A tyrosine on one helix of the target, an SCP2 domain-containing protein from Alphaproteobacteria, was the landmark of the binding site. Its ring belonged to a patch of aromatic and aliphatic side chains, accompanied by several arginines. The binder was a helical miniprotein of 91 residues. All structures and binding outcomes described here were computed, not measured.

Target sequence: MPSTEILDALNADPSVQRRLRFANCVFRIETGGDCWLLALQGGKVAPAPADAAADVTIRIAPEAWAAFQQPVPPPGCHDIYAMAETGRADVSGDFLTLFRYSYVLKDILQQLATGRMFG

Starting binder: SIEISEEAKEALRFALGDNDDDELIERLARKILKRLKKVYDRYKSAIKGLRVFQRIVKKVALEEGVKEENIGSMMDIPVVAGTLLQDALNQ

A model of the two together, with the target as the first chain:
Amino acid sequence: MPSTEILDALNADPSVQRRLRFANCVFRIETGGDCWLLALQGGKVAPAPADAAADVTIRIAPEAWAAFQQPVPPPGCHDIYAMAETGRADVSGDFLTLFRYSYVLKDILQQLATGRMFG
Amino acid sequence: SIEISEEAKEALRFALGDNDDDELIERLARKILKRLKKVYDRYKSAIKGLRVFQRIVKKVALEEGVKEENIGSMMDIPVVAGTLLQDALNQ
């Protein structure tokens, strides 16, 4: 499960609040042996209930997840679209939901993965 | 005709630098959606569809007189396409 301290920091960020204002979806993120179920709802990001159905599932190859966590990720591993376009991540589910939130999700995953807070 | 949601209009306002010209926002939303619908079925399940949709949003905004410096980053443009297409699918 992602750090509650970092989730609290994300939820205090006005940019995250605005970009998620109309959100009502669940992302399942499978990384390096972990599985995160993230609810994006009403301007916030939180762990989803364990039995929640995911609208989008993103399965990131372990080596890509490790590269994404580096301070300067290499090309092809620097965001969700790059990983998906190059076969380093598999995306299934509702692609419109992915298109709507993929960039805010990238920022969220960067903070959760590296432990850094943006803002 | 398709109802354009407040979510889609807000996304478009944000992508255009918090543009508050409601007539422009409505016109852009409808023109963008019209173009997106022509290609949606071809690209709806492909990651590369994001880039196609982004280009359409930017192209229509430029054609309607929005200056390039007032068009938001790539992060804002996919939200516009996604919300407009979702509006169409919900109706």

That tyrosine was target Tyr103, and the binder's Leu50 (helix 3), Met75 and Pro78 (both helix 4) lay against it. Helix 3 also covered target Tyr81, Phe95 and Phe99, helix 4 met target Leu96, and helix 1 offered glutamates to the arginines. Each round made substitutions in the template, meaning the best design so far, and was judged against it.

In round 1, Glu7Lys was predicted to reduce binding. Glu7, in binder helix 1, had formed a salt bridge with target Arg100, hydrogen-bonded to Tyr101 and rested against Phe22. The variant could not be placed reliably on the target, but a lysine here would probably trade attraction to Arg100 for repulsion. The starting design remained the template.

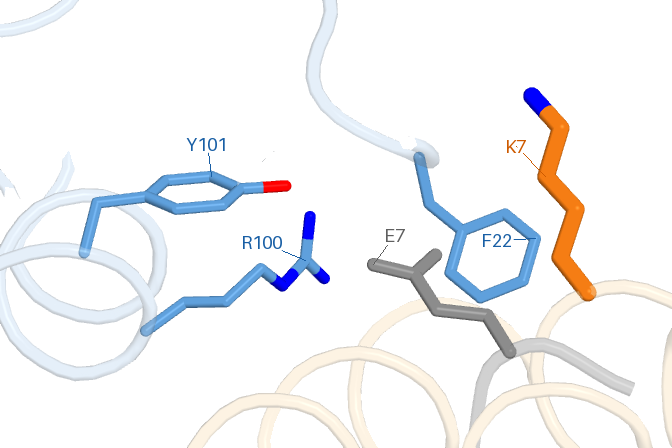
Glu7Lys beside target Phe22, Arg100 and Tyr101, with the old side chain gray, the new one orange and target residues blue. Here and below, any dashes link polar atoms that lie close in one sampled model; the text counts only contacts that most of the models share.

The Leu50Gln + Gly82Gln variant of round 2 was predicted to bind the target far worse. Binder Leu50 had sat among target Tyr81, Phe99 and Tyr103, while Gly82 in helix 4 had grazed Leu96 and Arg100. No dependable model of the complex emerged. A polar amide may have suited the aromatic patch poorly, or there may have been no room for a side chain at position 82.

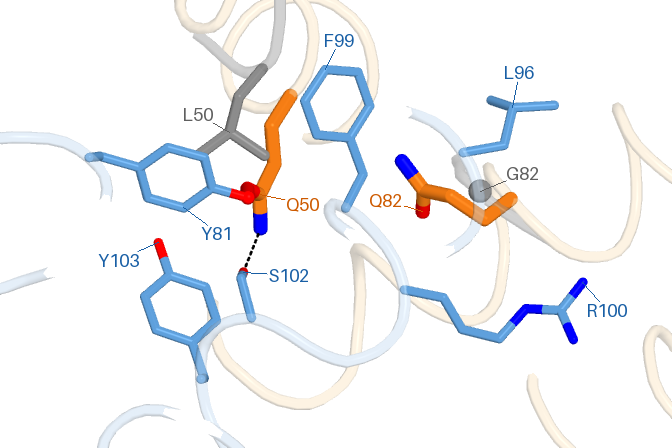
Leu50Gln + Gly82Gln with target Tyr81, Leu96, Phe99, Arg100, Ser102 and Tyr103.

Round 3 assessed Gln54Leu against the target: essentially no change in predicted affinity. Either side chain at this helix 3 position only brushed target Tyr103, so leucine presumably had little surface to bury. Elsewhere, binder Leu50 lost its packing with Tyr103, as did Thr83 with Arg100. The substitution was not kept.

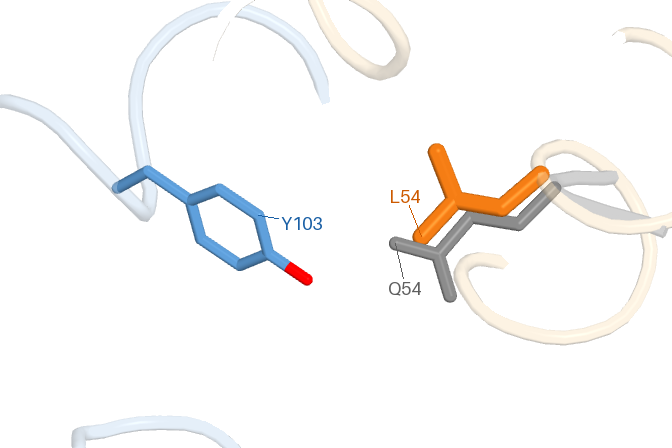
Gln54Leu near target Tyr103.

In round 4, Glu10Asn + Phe14Leu + Leu50Met + Phe53Trp was expected to weaken the complex. In binder helix 1, Glu10 had paired with target Arg18 and Arg21, and Phe14 had leaned on Arg18. In helix 3, Leu50 and Phe53 had both met target Phe99. The variant's binding mode was uncertain, and either the missing charge or the reshaped hydrophobic surface could have been responsible.

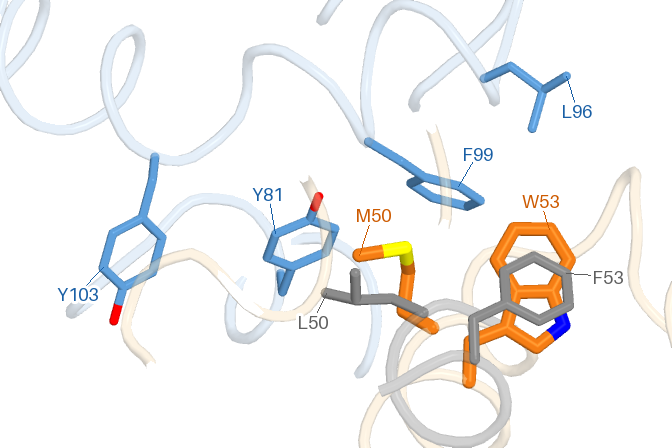
Leu50Met + Phe53Trp with target Tyr81, Leu96, Phe99 and Tyr103.

It was Glu7Ala + Glu10Gln + Asp18Lys + Leu85Val that round 5 evaluated, and the result was modelled as a far looser binder than the template. The binder's Glu7, Glu10 and loop residue Asp18 had supplied the salt bridges to target Arg100, Arg21 and Arg18, and its Leu85 had touched Leu96. Removing those acids and adding a positive charge was a likely cause, though no trustworthy structure was available to show it.

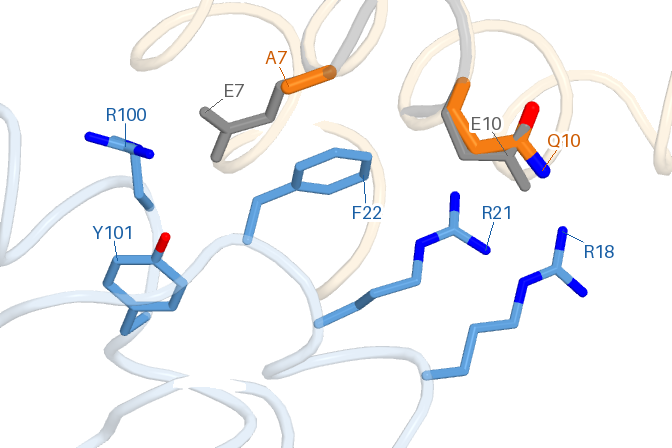
Glu7Ala + Glu10Gln, laid onto the earlier design's pose, with target Arg18, Arg21, Phe22, Arg100 and Tyr101.

For Glu7Lys + Thr83Ser, in round 6, predicted binding was lower. Both original side chains had engaged target Arg100, Glu7 through its charge and Thr83, in helix 4, through packing. The new contacts could not be established. Since Glu7Lys alone had already been unfavorable, the round said little about the loss of threonine's methyl group.

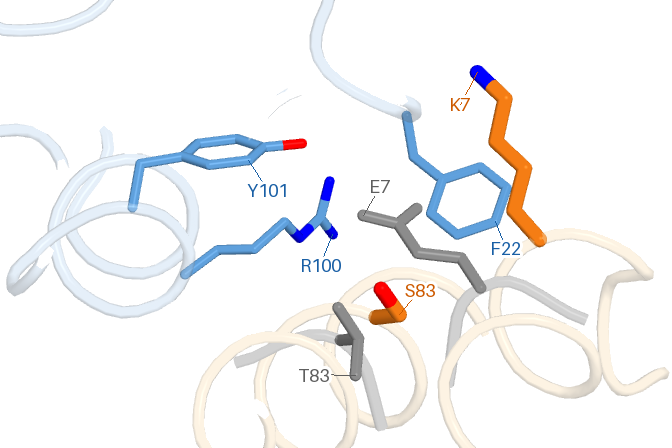
Glu7Lys + Thr83Ser with target Phe22, Arg100 and Tyr101.

In round 7, Gly82Asp sharply reduced computed binding. This helix 4 glycine had made only glancing contact with target Leu96 and Arg100, and the variant found no convincing fit. A nearby arginine was evidently not enough to make an acid welcome. As with the glutamine of round 2, crowding or burial of a polar group was a plausible reason.

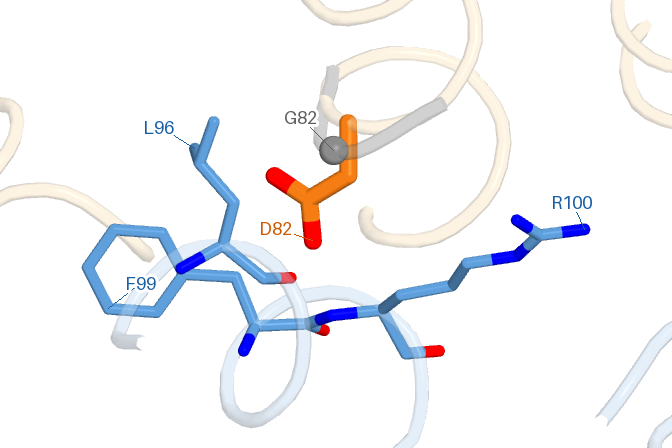
Gly82Asp with target Leu96, Phe99 and Arg100.

The Ala46Leu + Leu85Phe variant of round 8 was predicted to bind the target far worse. Ala46, in binder helix 3, had lightly touched target Phe95 and Phe99, and Leu85, in helix 4, had lain against Leu96. Both substitutions added hydrophobic bulk, perhaps more than the interface could hold, but the modelled complex was too uncertain to locate a clash.

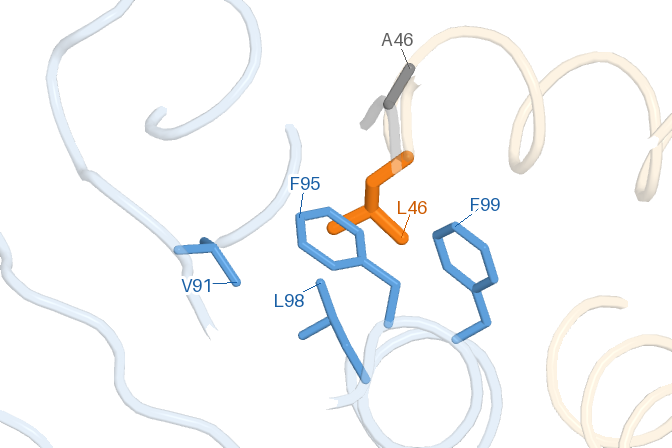
Ala46Leu, laid onto the earlier design's pose, with target Val91, Phe95, Leu98 and Phe99.

Round 9 assessed Glu10Asp + Pro78Ala against the target: a gain in predicted affinity. The shorter Asp10 kept the salt bridge to target Arg21 but gave up Arg18 and Phe22. Ala78 lost the proline's packing on target Tyr103 and only skimmed Phe99 and Ser102. Binder Glu7 also lost its hydrogen bond to Tyr101, and Leu50 its contact with Tyr103. However, binder Met75 gained packing on target Tyr81 and Ser102, so removing proline may have let helix 4 settle differently. The contacts explained the gain only partly, and neither substitution was tested alone. This variant became the template.

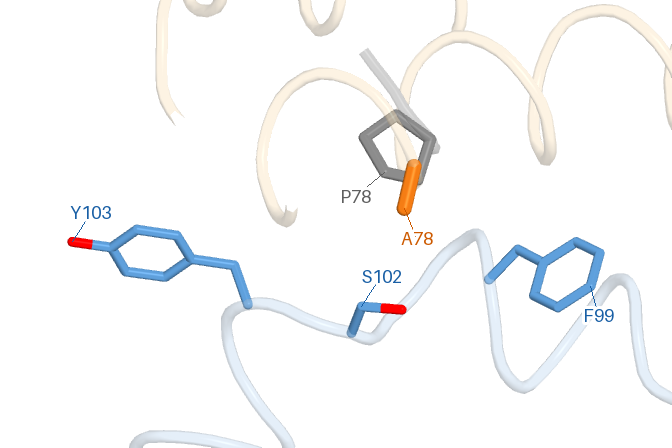
Pro78Ala with target Phe99, Ser102 and Tyr103.

In round 10, Met75His + Ala78Phe was expected to weaken the complex. Binder Met75 had stretched across target Asp79, Tyr81, Ser102, Tyr103 and Lys106, whereas histidine met Arg19, Tyr103 and Val104. Binder Phe78 reached Tyr103 and Thr83 gained a hydrogen bond to Arg100, without making up the difference. Rigid rings may have followed this surface less well than a flexible methionine and a small alanine.

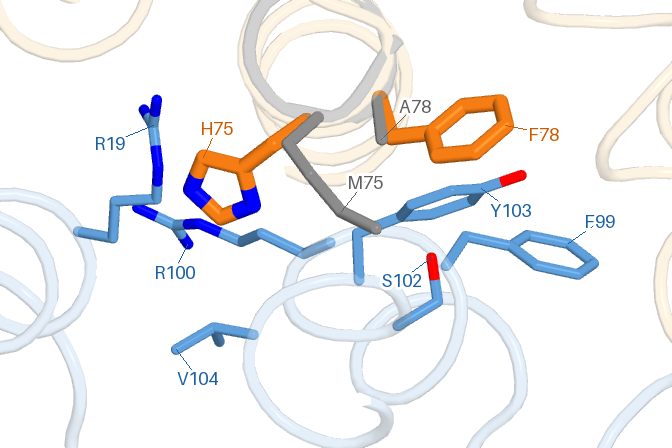
Met75His + Ala78Phe, the old binder laid onto the new pose, with target Arg19, Phe99, Arg100, Ser102, Tyr103 and Val104.

It was Glu6Tyr + Glu7Phe + Leu50Phe + Ala78Gln that round 11 evaluated, and the prediction was a far looser binder than the template. Binder position 6 had no lasting target contact before or after. Phe7 still met target Phe22 but could not form the Arg100 salt bridge. Phe50 added contact with target Leu98, and Gln78 hydrogen-bonded to Ser102 and the backbone of Phe99. Among other shifts, binder Arg51 lost its salt bridge to Glu85 and Met75 left Tyr81. The lost charge pairs may have outweighed the new contacts.

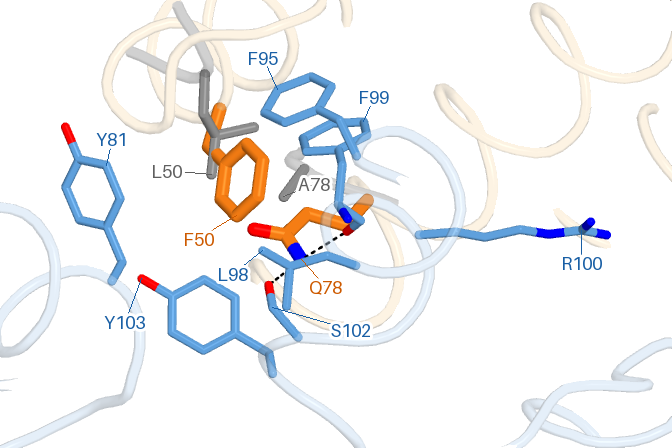
Leu50Phe + Ala78Gln with target residues including Tyr81, Leu98, Phe99, Ser102 and Tyr103.

For Glu7Gln + Asp10Asn + Tyr40Ala + Arg51Glu, in round 12, computed binding was much lower. The amides neutralized the partners of target Arg100 and Arg21, Ala40 removed a ring that had reached from a binder loop to target Leu96, and Glu51 put a like charge where target Glu85 had found an opposite one. With no reliable pose, any of these could have contributed.

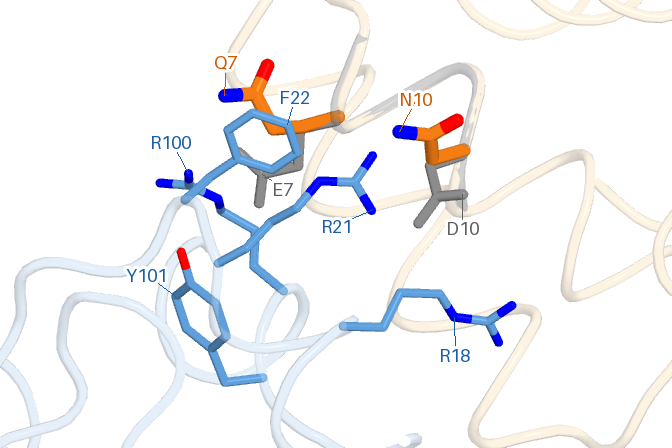
Glu7Gln + Asp10Asn, laid onto the earlier design's pose, with target Arg18, Arg21, Phe22, Arg100 and Tyr101.

In round 13, Glu7Gln + Ala78Pro reduced predicted binding. Gln7 stayed against target Phe22 but lacked the salt bridge to Arg100. Binder Pro78 and Leu50 returned to target Tyr103, while Met75 withdrew from Tyr81 and Ser102, reversing shifts seen in round 9. The result fitted a preference for an acid at 7, for alanine at 78, or both. The round 9 design remained the template.

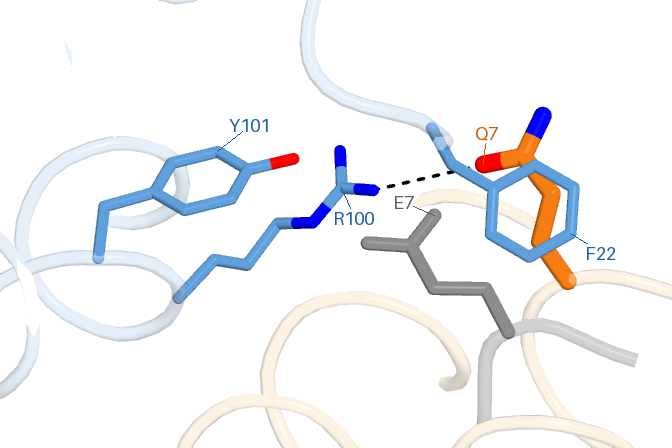
Glu7Gln with target Phe22, Arg100 and Tyr101.

The Phe14Glu variant of round 14 was predicted to bind the target better. In the template, this helix 1 phenylalanine had merely grazed target Arg19. Glutamate formed salt bridges with both Arg18 and Arg19, probably matching this basic patch better than a neutral ring could. As the only substitution, it earned the credit and entered the template.

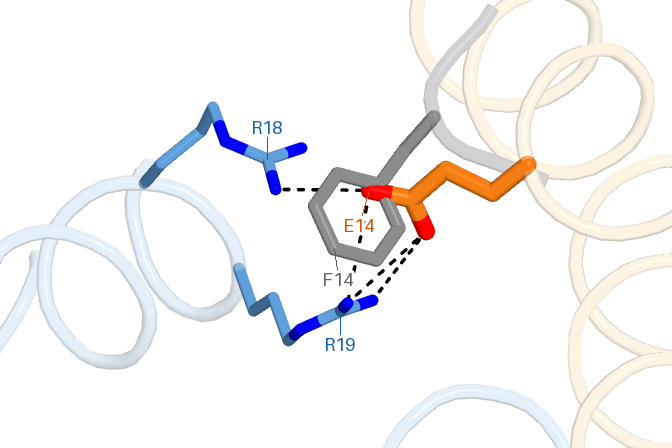
Phe14Glu with target Arg18 and Arg19.

Round 15 assessed Arg42Lys + Gly49Ala against the target: a gain in modelled affinity. Binder loop position 42 made no stable target contact with either side chain. Ala49, unlike glycine, reached target Phe95, and alanine's greater helix propensity may also have steadied helix 3. Binder Ala46 gained packing on Phe95 and Phe99, Ile47 exchanged Phe95 for Glu85, and Leu89 left Leu96. The separate effects of the two substitutions were unknown, and both were carried forward.

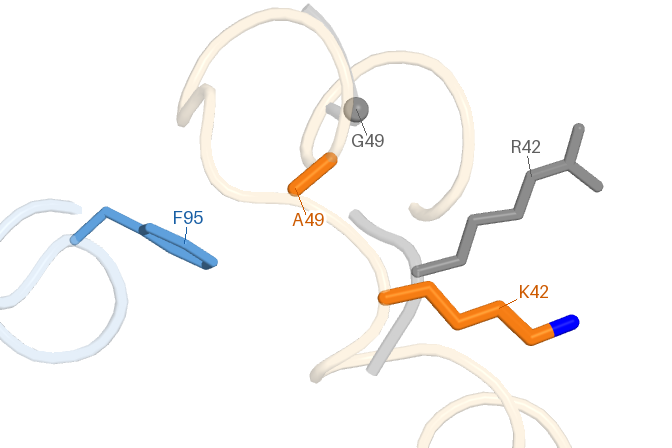
Arg42Lys + Gly49Ala with target Phe95.

In round 16, Asp10Glu + Met74Glu + Ile77Leu + Leu85Lys was expected to strengthen the complex. The longer Glu10 again bridged target Arg18 as well as Arg21. In helix 4, Glu74 gave up a faint contact with target Tyr81, position 77 stayed clear of the target, and Lys85 kept the packing on Leu96, presumably through its methylene groups. Binder Phe53 gained contact with Leu96, while Ala46 lost Phe99 and Ala78 lost Tyr81 and Phe99. No single substitution could be credited, and all were kept.

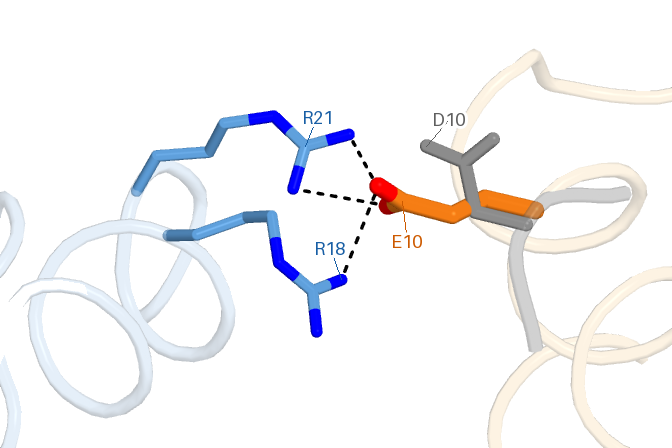
Asp10Glu with target Arg18 and Arg21.

The round 16 design was the best overall, with a confidently modelled interface and far better predicted binding than the start. Position 10 had returned to glutamate, leaving the net substitutions Phe14Glu + Arg42Lys + Gly49Ala + Met74Glu + Ile77Leu + Pro78Ala + Leu85Lys.

Final binder: SIEISEEAKEALREALGDNDDDELIERLARKILKRLKKVYDKYKSAIKALRVFQRIVKKVALEEGVKEENIGSEMDLAVVAGTLKQDALNQ

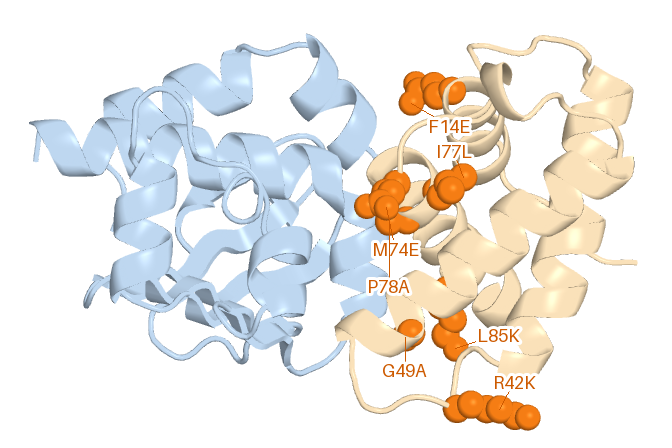
The whole final complex, with the target pale blue, the binder pale orange and side chains that differ from the start as orange spheres.

The predictions favored an acidic face on binder helix 1, with Glu7 against target Arg100, Glu10 against Arg18 and Arg21, and Glu14 against Arg18 and Arg19. On helix 3 they favored small alanines at 46 and 49 beside target Phe95, hydrophobic Ile47, Leu50 and Phe53 over Tyr81, Leu96 and Phe99, and Arg51 opposite Glu85. Target Tyr103 was held by packing from the binder's flexible Met75 and from Val79, and by hydrogen bonds from Ser73 and Asp76. Binder Tyr40 and Lys85 covered target Leu96, and Gln86 hydrogen-bonded to Arg100.

The predictions disfavored neutralizing or reversing the binder's acids at 7 and 10, putting a polar side chain in place of Gly82, replacing Leu50 or Met75, and adding bulk at 46 or 78. Among these, only Glu7Lys and Gly82Asp were tested alone, so the other cautions rested on combined substitutions.